# Antibody variants against an AsnC/Lrp ligand binding domain protein

The target is the transcription regulator AsnC/Lrp ligand binding domain-containing protein from the TACK group.

Target sequence, whose residues carry no prefix: MILVSACVLIRTSHGKFKEAVERIQQIKGVARVFPVLGRYDAVADVECPSISELGSTVVRISRLAGVVFTETLVEVQKQE

Starting Fv, numbered sequentially along its heavy (H:) and light (L:) chains: VH: EVTLKESGPALVKPTQTLTLTCTFSGFDLSTDPRAVGWIRQPPGKALEWLANIDRNDEKYYNPSLKNRLTISKDTSKNQVVLTMTNMDPVDTATYYCARVDDGSFDVWGQGTMVTVSS VL: DIQMTQSPSSLSASVGDRVTITCLASEDIYYELAWYQQKPGKAPKLLIYAADNLESGVPSRFSGSGSGTDYTLTISSLQPEDFATYYCQQENIKNLTFGGGTKVEIK

Backbone model:
């Protein structure tokens, strides 16, 4: 089984950062979530067994209280 | 294959402490991000969540019962233990353990009926 | 503490009917809702998680929908094996609460 790896960039609403990060950390497929400075407030490292499961994980993150916007960067797999 | 099985006494007297053990296989609570939880169901009534415990030993209890509940784990034995103090006949129910995946219960044990009576 | 109110508490339906069951939360739960099926003498079985994600192995006639405080389980064409009690559950990991259940009976 080949794992699909992605980095999900997360913007949270004012005053909701801690709650959102705490919940995101417990979602299946999220290996870690950590704060950042810049255009986004947090980054989640996600590993899933399939693109379909990655899609479900991203949607679940985007629906949480305090999550305003996400952007997903999927790791490009070497083709050999 | 993930399985969970509840064990403990079928009969408990009022005021006694109930101890239930969940023995599971097919996943390792020490490393798996999923948790183990307990749910009960009085005969003919709705499900009621009791407690969860995860790999980081984070514990969550039903607020209405938290002063009576203790959850613990022994990951070397693949076991989770629930203790409920001061049992009363209204606590008569089927007790289930289940794997918790992100707030939902994706695999359940068969349940064990616990009757509280004198 | 989030209260979950299911309706109806029971219903009668015929094989082939479209059945809908409603779950109302006392506050916005942001799609954090699961649905379970339970047959007499058996443990519950997870059908749907995160409001609208079908659990592996669950027939496609089951679907979930909703947002905010209002969520619905739909069985598009009721089958004989679907006569059971259905529960919703809000998925806040710090305080999980179940609805009161909906019994689906043969008409």
């Amino acid at each position: 089984m080949i794992l699909v790896s992605a980095c999900v960039l997360i913007r949270t609403s004012h005053g909701k950062f801690k709650e959102a990060v705490e919940r995101i950390q417990q979602i299946k497929g999220v290996a870690r979530v950590f704060p950042v400075l810049g255009r986004y407030d947090a980054v989640a490292d996600v590993e899933c067994p399939s693109i379909s499961e990655l899609g479900s994980t991203v949607v679940r993150i985007s629906r949480l209280a305090g999550v305003v916007f996400t952007e997903t960067l999927v790791e490009v797999q070497k083709q050999e | 294959e993930v399985t969970l099985k509840e064990s403990g006494p079928a009969l408990v007297k009022p005021t006694q402490t109930l101890t239930l053990t969940c023995t599971f296989s097919g996943f390792d609570l020490s490393t798996d991000p999923r948790a183990v939880g307990w749910i009960r169901q009085p005969p003919g009534k709705a499900l009621e969540w009791l407690a969860n415990i995860d790999r980081n030993d984070e514990k969550y209890y039903n607020p209405s019962l938290k002063n009576r509940l203790t959850i613990s784990k022994d990951t070397s034995k693949n076991q989770v233990v629930l203790t409920m103090t001061n049992m009363d006949p209204v606590d008569t129910a089927t007790y289930y353990c289940a794997r918790v995946d992100d707030g939902s219960f994706d695999v359940w044990g068969q349940g064990t009926m616990v009757t509280v009576s004198s | 503490d989030i209260q979950m109110t299911q309706s109806p508490s029971s219903l009668s339906a015929s094989v082939g009917d479209r059945v809908t069951i409603t779950c109302l939360a006392s506050e916005d739960i942001y799609y954090e809702l699961a649905w379970y099926q339970q047959k007499p003498g058996k443990a519950p079985k997870l059908l749907i998680y995160a409001a609208d994600n079908l659990e592996s192995g669950v027939p496609s006639r089951f679907s979930g929908s909703g947002s905010g405080t209002d969520y619905t389980l739909t069985i598009s064409s009721l089958q004989p094996e679907d006569f059971a009690t259905y529960y919703c559950q809000q998925e806040n990991i710090k305080n999980l609460t179940f609805g009161g259940g909906t019994k689906v009976e043969i008409k």

All structures and binding outcomes here are computed predictions, untested by experiment.

## Design 1

Would ordering L:Tyr49Phe give me a better binder than the start?

Result: No, a worse one is predicted. This framework tyrosine only grazes Arg60, yet without its hydroxyl the complex cannot be modelled reliably. That faint contact does not explain the loss.

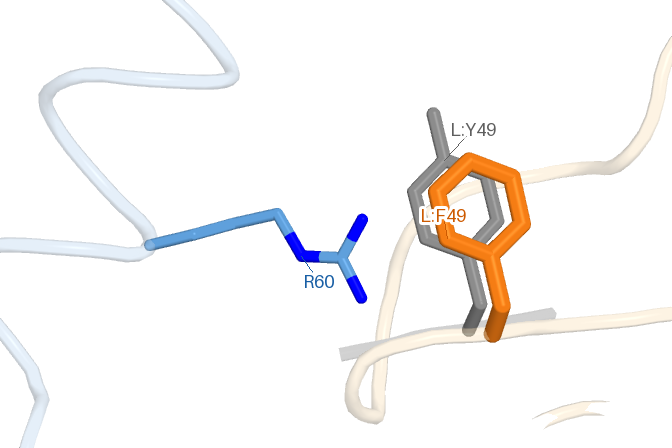
L:Tyr49Phe beside Arg60, with the old side chain gray, the new one orange and target residues blue. In every panel, a dashed line is a polar contact in that particular model; the description keeps to bonds found in a majority of the models.

## Design 2

Would H:Tyr60Asn be preferred over the running best for engaging the target?

Result: No, the start is predicted to bind better. The CDR-H2 tyrosine brushes Gln26, and asparagine leaves the binding arrangement uncertain. Perhaps the ring supports neighbouring binder loops.

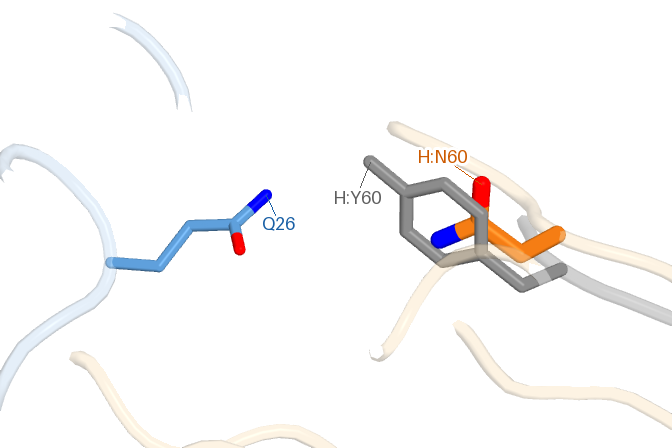
H:Tyr60Asn beside target Gln26.

## Design 3

Is H:Asp101Tyr worth pursuing for binding?

Result: Yes, predicted binding improves, and this becomes the running best. In CDR-H3, aspartate scarcely reaches Lys28, whereas tyrosine rests against it. Neighbouring H:Asp102 also gains contact with Lys28 and a hydrogen bond to its backbone. A ring may suit lysine's long hydrocarbon stem better than a poorly placed charge does.

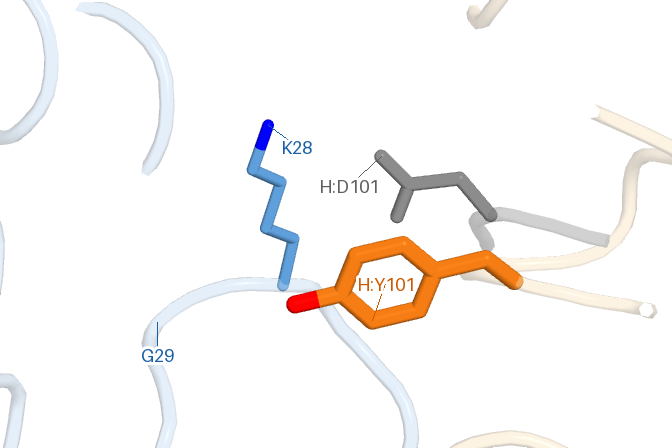
H:Asp101Tyr with target Lys28 and Gly29.

## Design 4

Would ordering H:Tyr101Glu with L:Tyr30Asp give me a better binder than I have now?

Result: No, a far worse one is predicted. H:Tyr101 lies against Lys28, and L:Tyr30 in CDR-L1 covers Leu64 and Ala65. With both replaced, no dependable pose emerges. Acids probably substitute poorly for these packing surfaces, though neither swap is isolated.

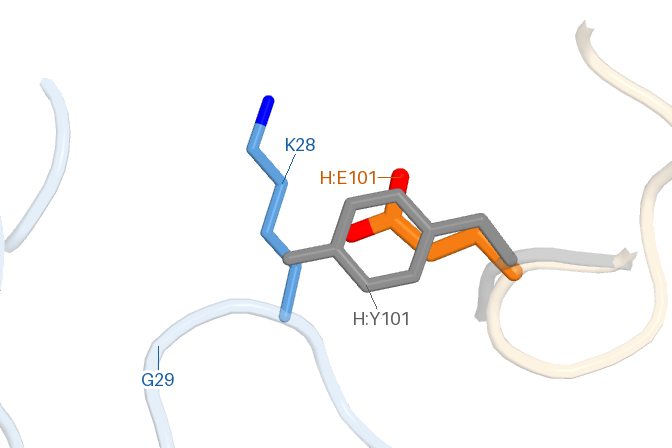
H:Tyr101Glu laid onto the earlier design's pose, with target Lys28 and Gly29.

## Design 5

Would H:Asp102Tyr be preferred over the running best?

Result: No, the running best is expected to bind far better. This CDR-H3 aspartate forms salt bridges with Arg23 and Arg60, contacts Ile27 and Lys28, and makes backbone-mediated hydrogen bonds with Arg23 and Lys28. The tyrosine variant cannot be placed confidently, plausibly because a bulky neutral ring cannot pair with two arginines.

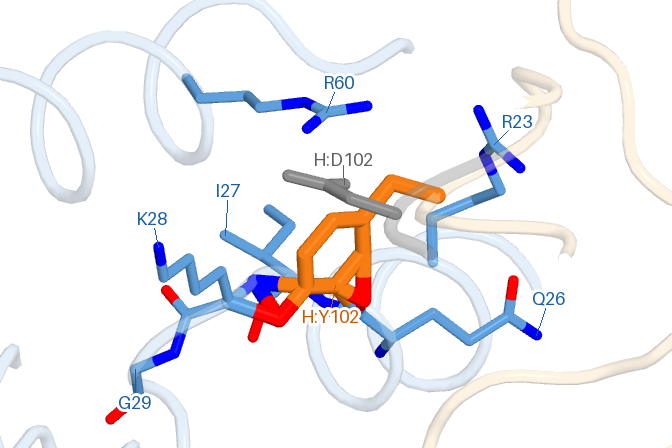
H:Asp102Tyr among target Arg23, Ile27, Lys28 and Arg60.

## Design 6

Is L:Tyr49Gln with L:Ala50Asp worth pursuing?

Result: No, computed binding is far worse. L:Tyr49 skims Arg60, while L:Ala50 in CDR-L2 sits against it and hydrogen-bonds to Arg63 through its own backbone. The variant has no trustworthy pose. Even beside arginines an acid may not fit, but losing the ring could also be responsible.

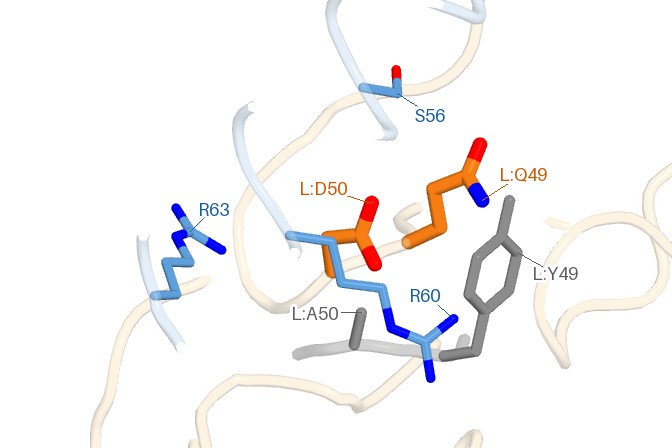
L:Ala50Asp and L:Tyr49Gln with target Ser56, Arg60 and Arg63.

## Design 7

Would ordering H:Arg34Val with L:Asn53Ile give me a better binder?

Result: Yes, a far better one is predicted, and both swaps carry forward. In CDR-L2, asparagine lightly touches Ser56, Arg60 and Arg63, whereas isoleucine settles against Arg60. Neither residue at H:34, in CDR-H1, holds a steady target contact, though removing arginine might ease repulsion from this positive surface. The credit cannot be divided.

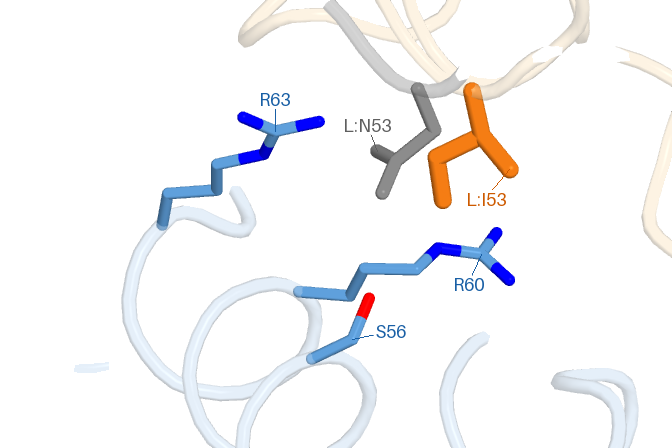
L:Asn53Ile with target Ser56, Arg60 and Arg63.

## Design 8

Would L:Glu91Gln with L:Leu96Met be preferred over the running best?

Result: Yes, it is modelled to bind better, and both CDR-L3 swaps are kept. Glutamate's salt bridge to Arg23 becomes a glancing contact with glutamine, and neither residue at L:96 consistently meets the target. These contacts do not explain the gain.

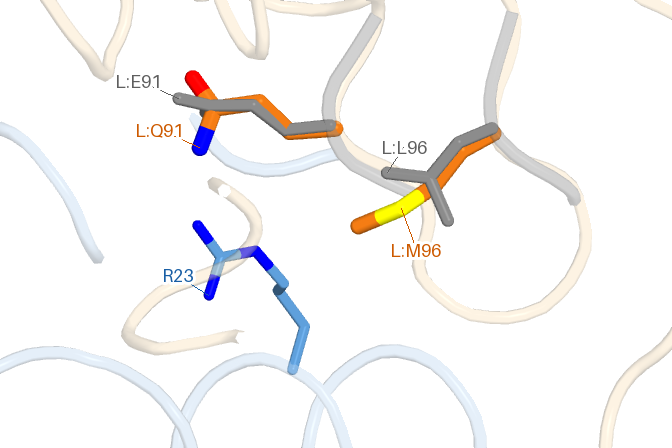
L:Glu91Gln and L:Leu96Met with target Arg23.

## Design 9

Is H:Asp102Tyr worth pursuing on this new background?

Result: No, predicted binding is again far worse. Tyrosine leans on Arg23 and Ile27 but gives up aspartate's salt bridges and hydrogen bonds. H:Tyr101 loses its packing on Lys28, as do L:Tyr30 and L:Glu32 on Leu64. New hydrogen bonds, from H:Tyr101 to Gln26 and L:Gln91 to Arg23, apparently cannot compensate.

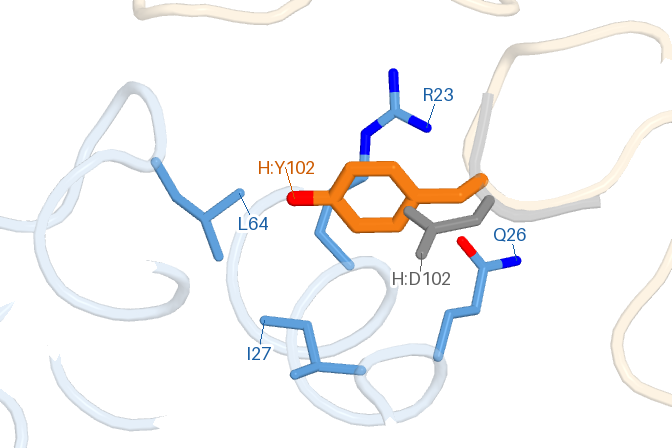
H:Asp102Tyr, with the old binder laid onto the new pose, near target Arg23, Gln26, Ile27 and Leu64.

## Design 10

Would ordering L:Asp52Trp give me a better binder?

Result: No, a roughly equivalent one is predicted, so the aspartate stays. This CDR-L2 position trades a salt bridge with Arg63 for packing across Val59, Arg60 and Arg63. L:Glu32 gains a bridge to Arg60, while L:Ala50 loses its hydrogen bond to Arg63. Gains and losses seem to cancel.

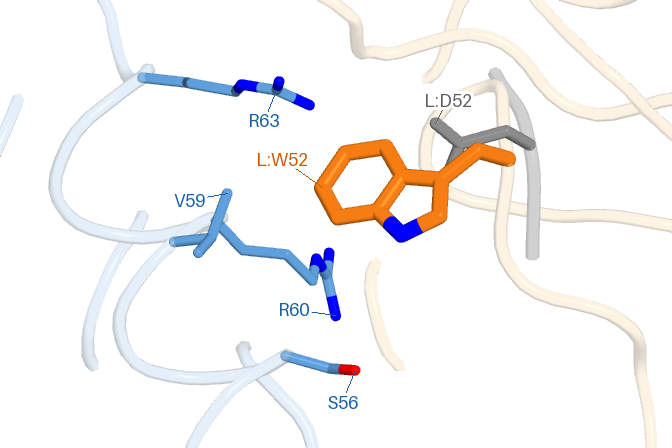
L:Asp52Trp with target Val59, Arg60 and Arg63.

## Design 11

Would L:Glu32Tyr be preferred for engaging the target?

Result: No, the running best is predicted to bind far better. Tyrosine preserves this CDR-L1 position's packing against Arg23 and Leu64, but not its salt bridge to Arg23. H:Asp102 also loses its bridge and hydrogen bond to Arg23, and L:Tyr30 slips off Leu64. The glutamate may hold Arg23 in place for both chains.

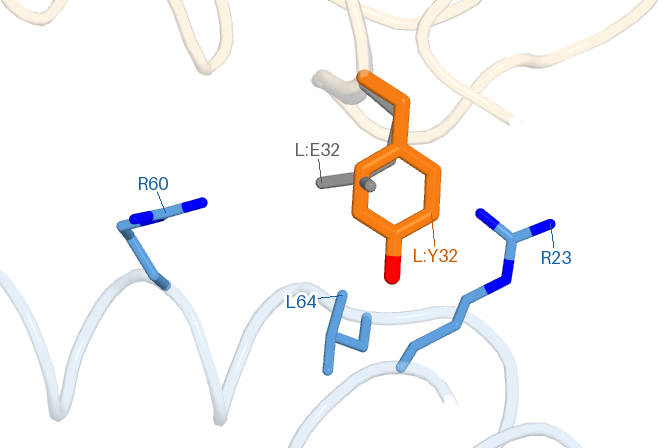
L:Glu32Tyr with target Arg23, Arg60 and Leu64.

## Design 12

Is L:Tyr30Arg worth pursuing for binding?

Result: No, it is expected to bind worse. Arginine retains contact with Ala65 and hydrogen-bonds to the Arg63 backbone, but loses tyrosine's packing against Leu64. This nonpolar patch appears to prefer a ring to a charge.

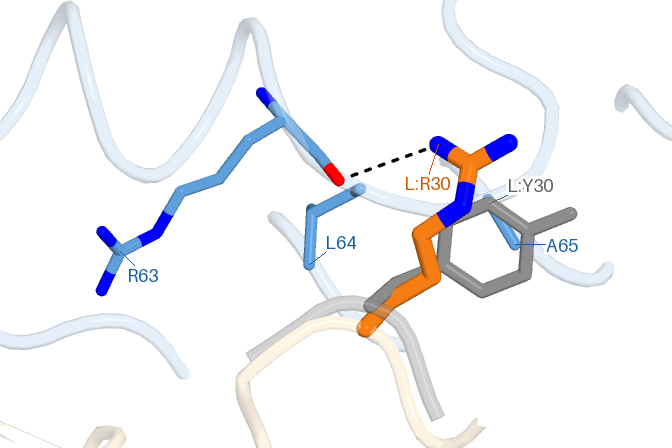
L:Tyr30Arg with target Arg63, Leu64 and Ala65.

## Design 13

Would ordering H:Arg55Ile with L:Tyr49Glu improve my binder?

Result: No, predicted binding is far worse. L:Tyr49 now rests on Lys28 and Arg60, and glutamate replaces that with a salt bridge to Lys28. L:Ile53 loses its packing on Arg60, although H:Asp102 and L:Glu32 gain polar contacts there. In CDR-H2, the H:55 swap removes a faint touch on Gln25. Lost packing may outweigh new charge pairs, but either swap could contribute.

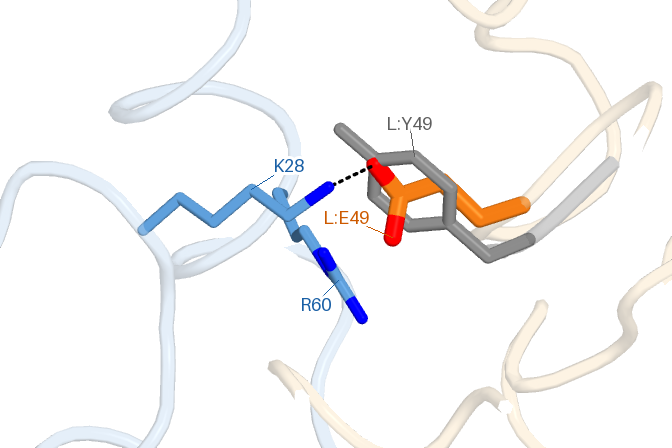
L:Tyr49Glu with target Lys28 and Arg60.

## Design 14

Would L:Ala50Tyr with L:Asp52Trp be preferred over the running best?

Result: No, the running best is modelled to bind far better. L:Tyr50 still meets Arg60 but lacks the backbone hydrogen bond to Arg63, which L:Trp52 only grazes. L:Tyr30 and L:Glu32 both lose their packing on Leu64. Since L:Asp52Trp alone is about neutral, bulk at L:50, by itself or beside tryptophan, is the likely problem.

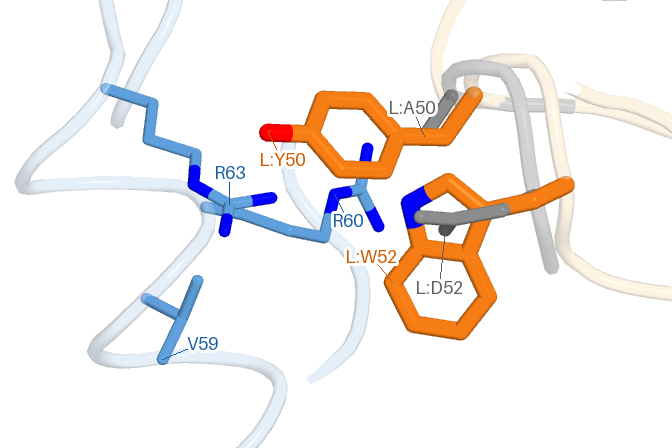
L:Ala50Tyr and L:Asp52Trp with target Val59, Arg60 and Arg63.

## Design 15

Is L:Tyr49Trp with L:Asp52Asn worth pursuing?

Result: No, computed binding is far worse. Tryptophan keeps tyrosine's packing on Arg60 but not on Lys28, and L:Glu55 loses its salt bridge to that lysine. Asparagine reduces the Arg63 bridge to a light touch, without the broad packing seen in design 10. Both changes may matter.

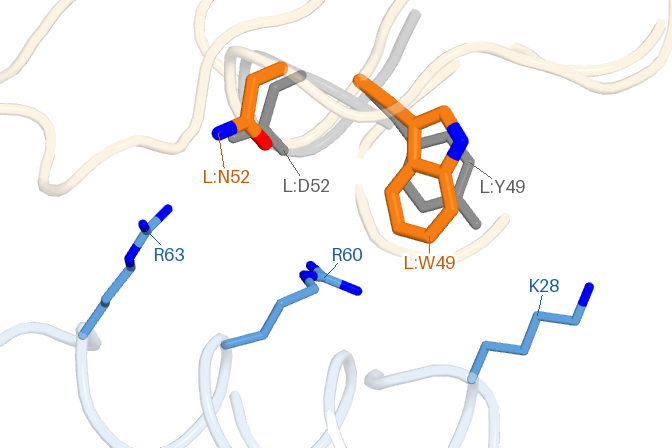
L:Tyr49Trp and L:Asp52Asn with target Lys28, Arg60 and Arg63.

## Design 16

Would ordering L:Glu32His with L:Ile93Tyr give me a better binder?

Result: No, a far worse one is predicted. L:Glu32 pairs with Arg23 and contacts Leu64, while L:Ile93 in CDR-L3 sits against Gln26. The variant finds no convincing pose. Losing the acid is a plausible cause, as in design 11, though the added ring may also interfere.

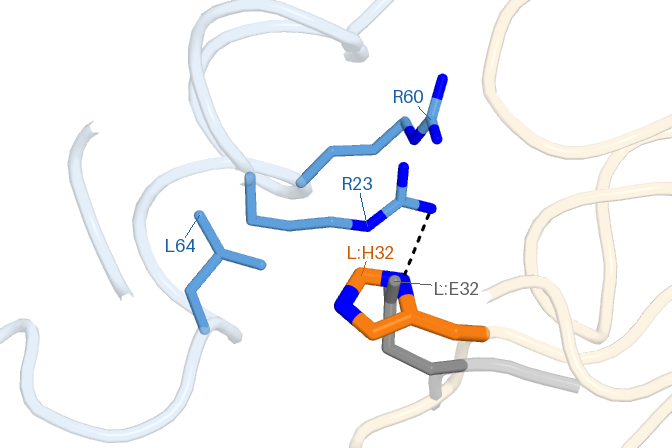
L:Glu32His with target Arg23, Arg60 and Leu64.

## Design 17

Would H:Gly103Leu with L:Gln91Met be preferred over the running best?

Result: No, the running best is predicted to bind better. The CDR-H3 glycine hardly reaches Arg23 and Gln26, whereas leucine presses on Arg23. Methionine, like glutamine, only brushes Arg23, and also skims Arg60. H:Asp102 loses its hydrogen bond to Arg23, L:Ile93 its packing on Gln26, and L:Lys94 its salt bridge to Glu22. Added bulk may displace the loops, but the swaps are not tested separately.

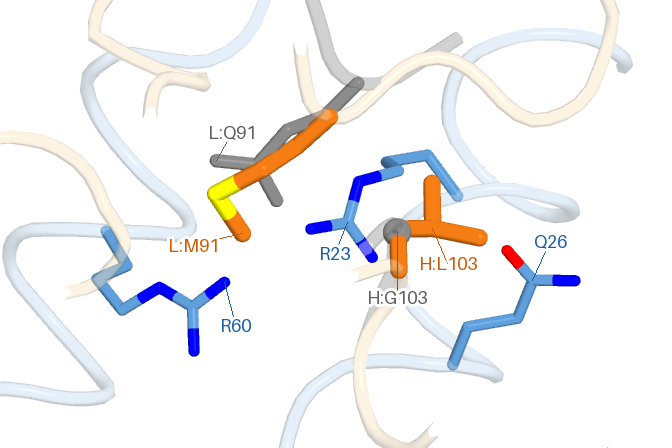
H:Gly103Leu and L:Gln91Met with target Arg23, Gln26 and Arg60.

## What this target wants

The overall best is design 8, which carries H:Arg34Val, H:Asp101Tyr, L:Asn53Ile, L:Glu91Gln and L:Leu96Met. It has a confidently modelled interface and is predicted to bind far better than the start.

Final sequence: VH: EVTLKESGPALVKPTQTLTLTCTFSGFDLSTDPVAVGWIRQPPGKALEWLANIDRNDEKYYNPSLKNRLTISKDTSKNQVVLTMTNMDPVDTATYYCARVYDGSFDVWGQGTMVTVSS VL: DIQMTQSPSSLSASVGDRVTITCLASEDIYYELAWYQQKPGKAPKLLIYAADILESGVPSRFSGSGSGTDYTLTISSLQPEDFATYYCQQQNIKNMTFGGGTKVEIK

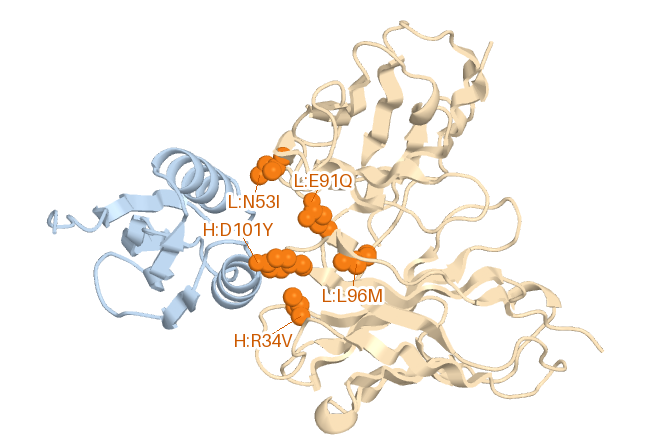
The final complex, with the target pale blue, the binder pale orange and side chains that differ from the start as orange spheres.

The predictions favor well-placed acids against this positively charged site: H:Asp102 for Arg23 and Arg60, and L:Glu32 for Arg23. Further salt bridges join L:Glu55 to Lys28, L:Lys94 to Glu22 and L:Asp52 to Arg63, although tryptophan serves about equally at L:52.

Around these charges, they favor aromatic or nonpolar packing: H:Tyr101 on Lys28, L:Tyr49 on Lys28 and Arg60, and L:Tyr30 on Leu64 and Ala65. The best design also places L:Ile53 on Arg60, L:Tyr31 on Arg63 and L:Ile93 on Gln26.

They disfavor replacing the acids at H:102 and L:32 with rings, or giving up the tyrosines at L:30, L:49 and H:60. Paired swaps suggest, less firmly, keeping L:50 and H:103 small and not trading packing residues for extra acids simply because the site is positive.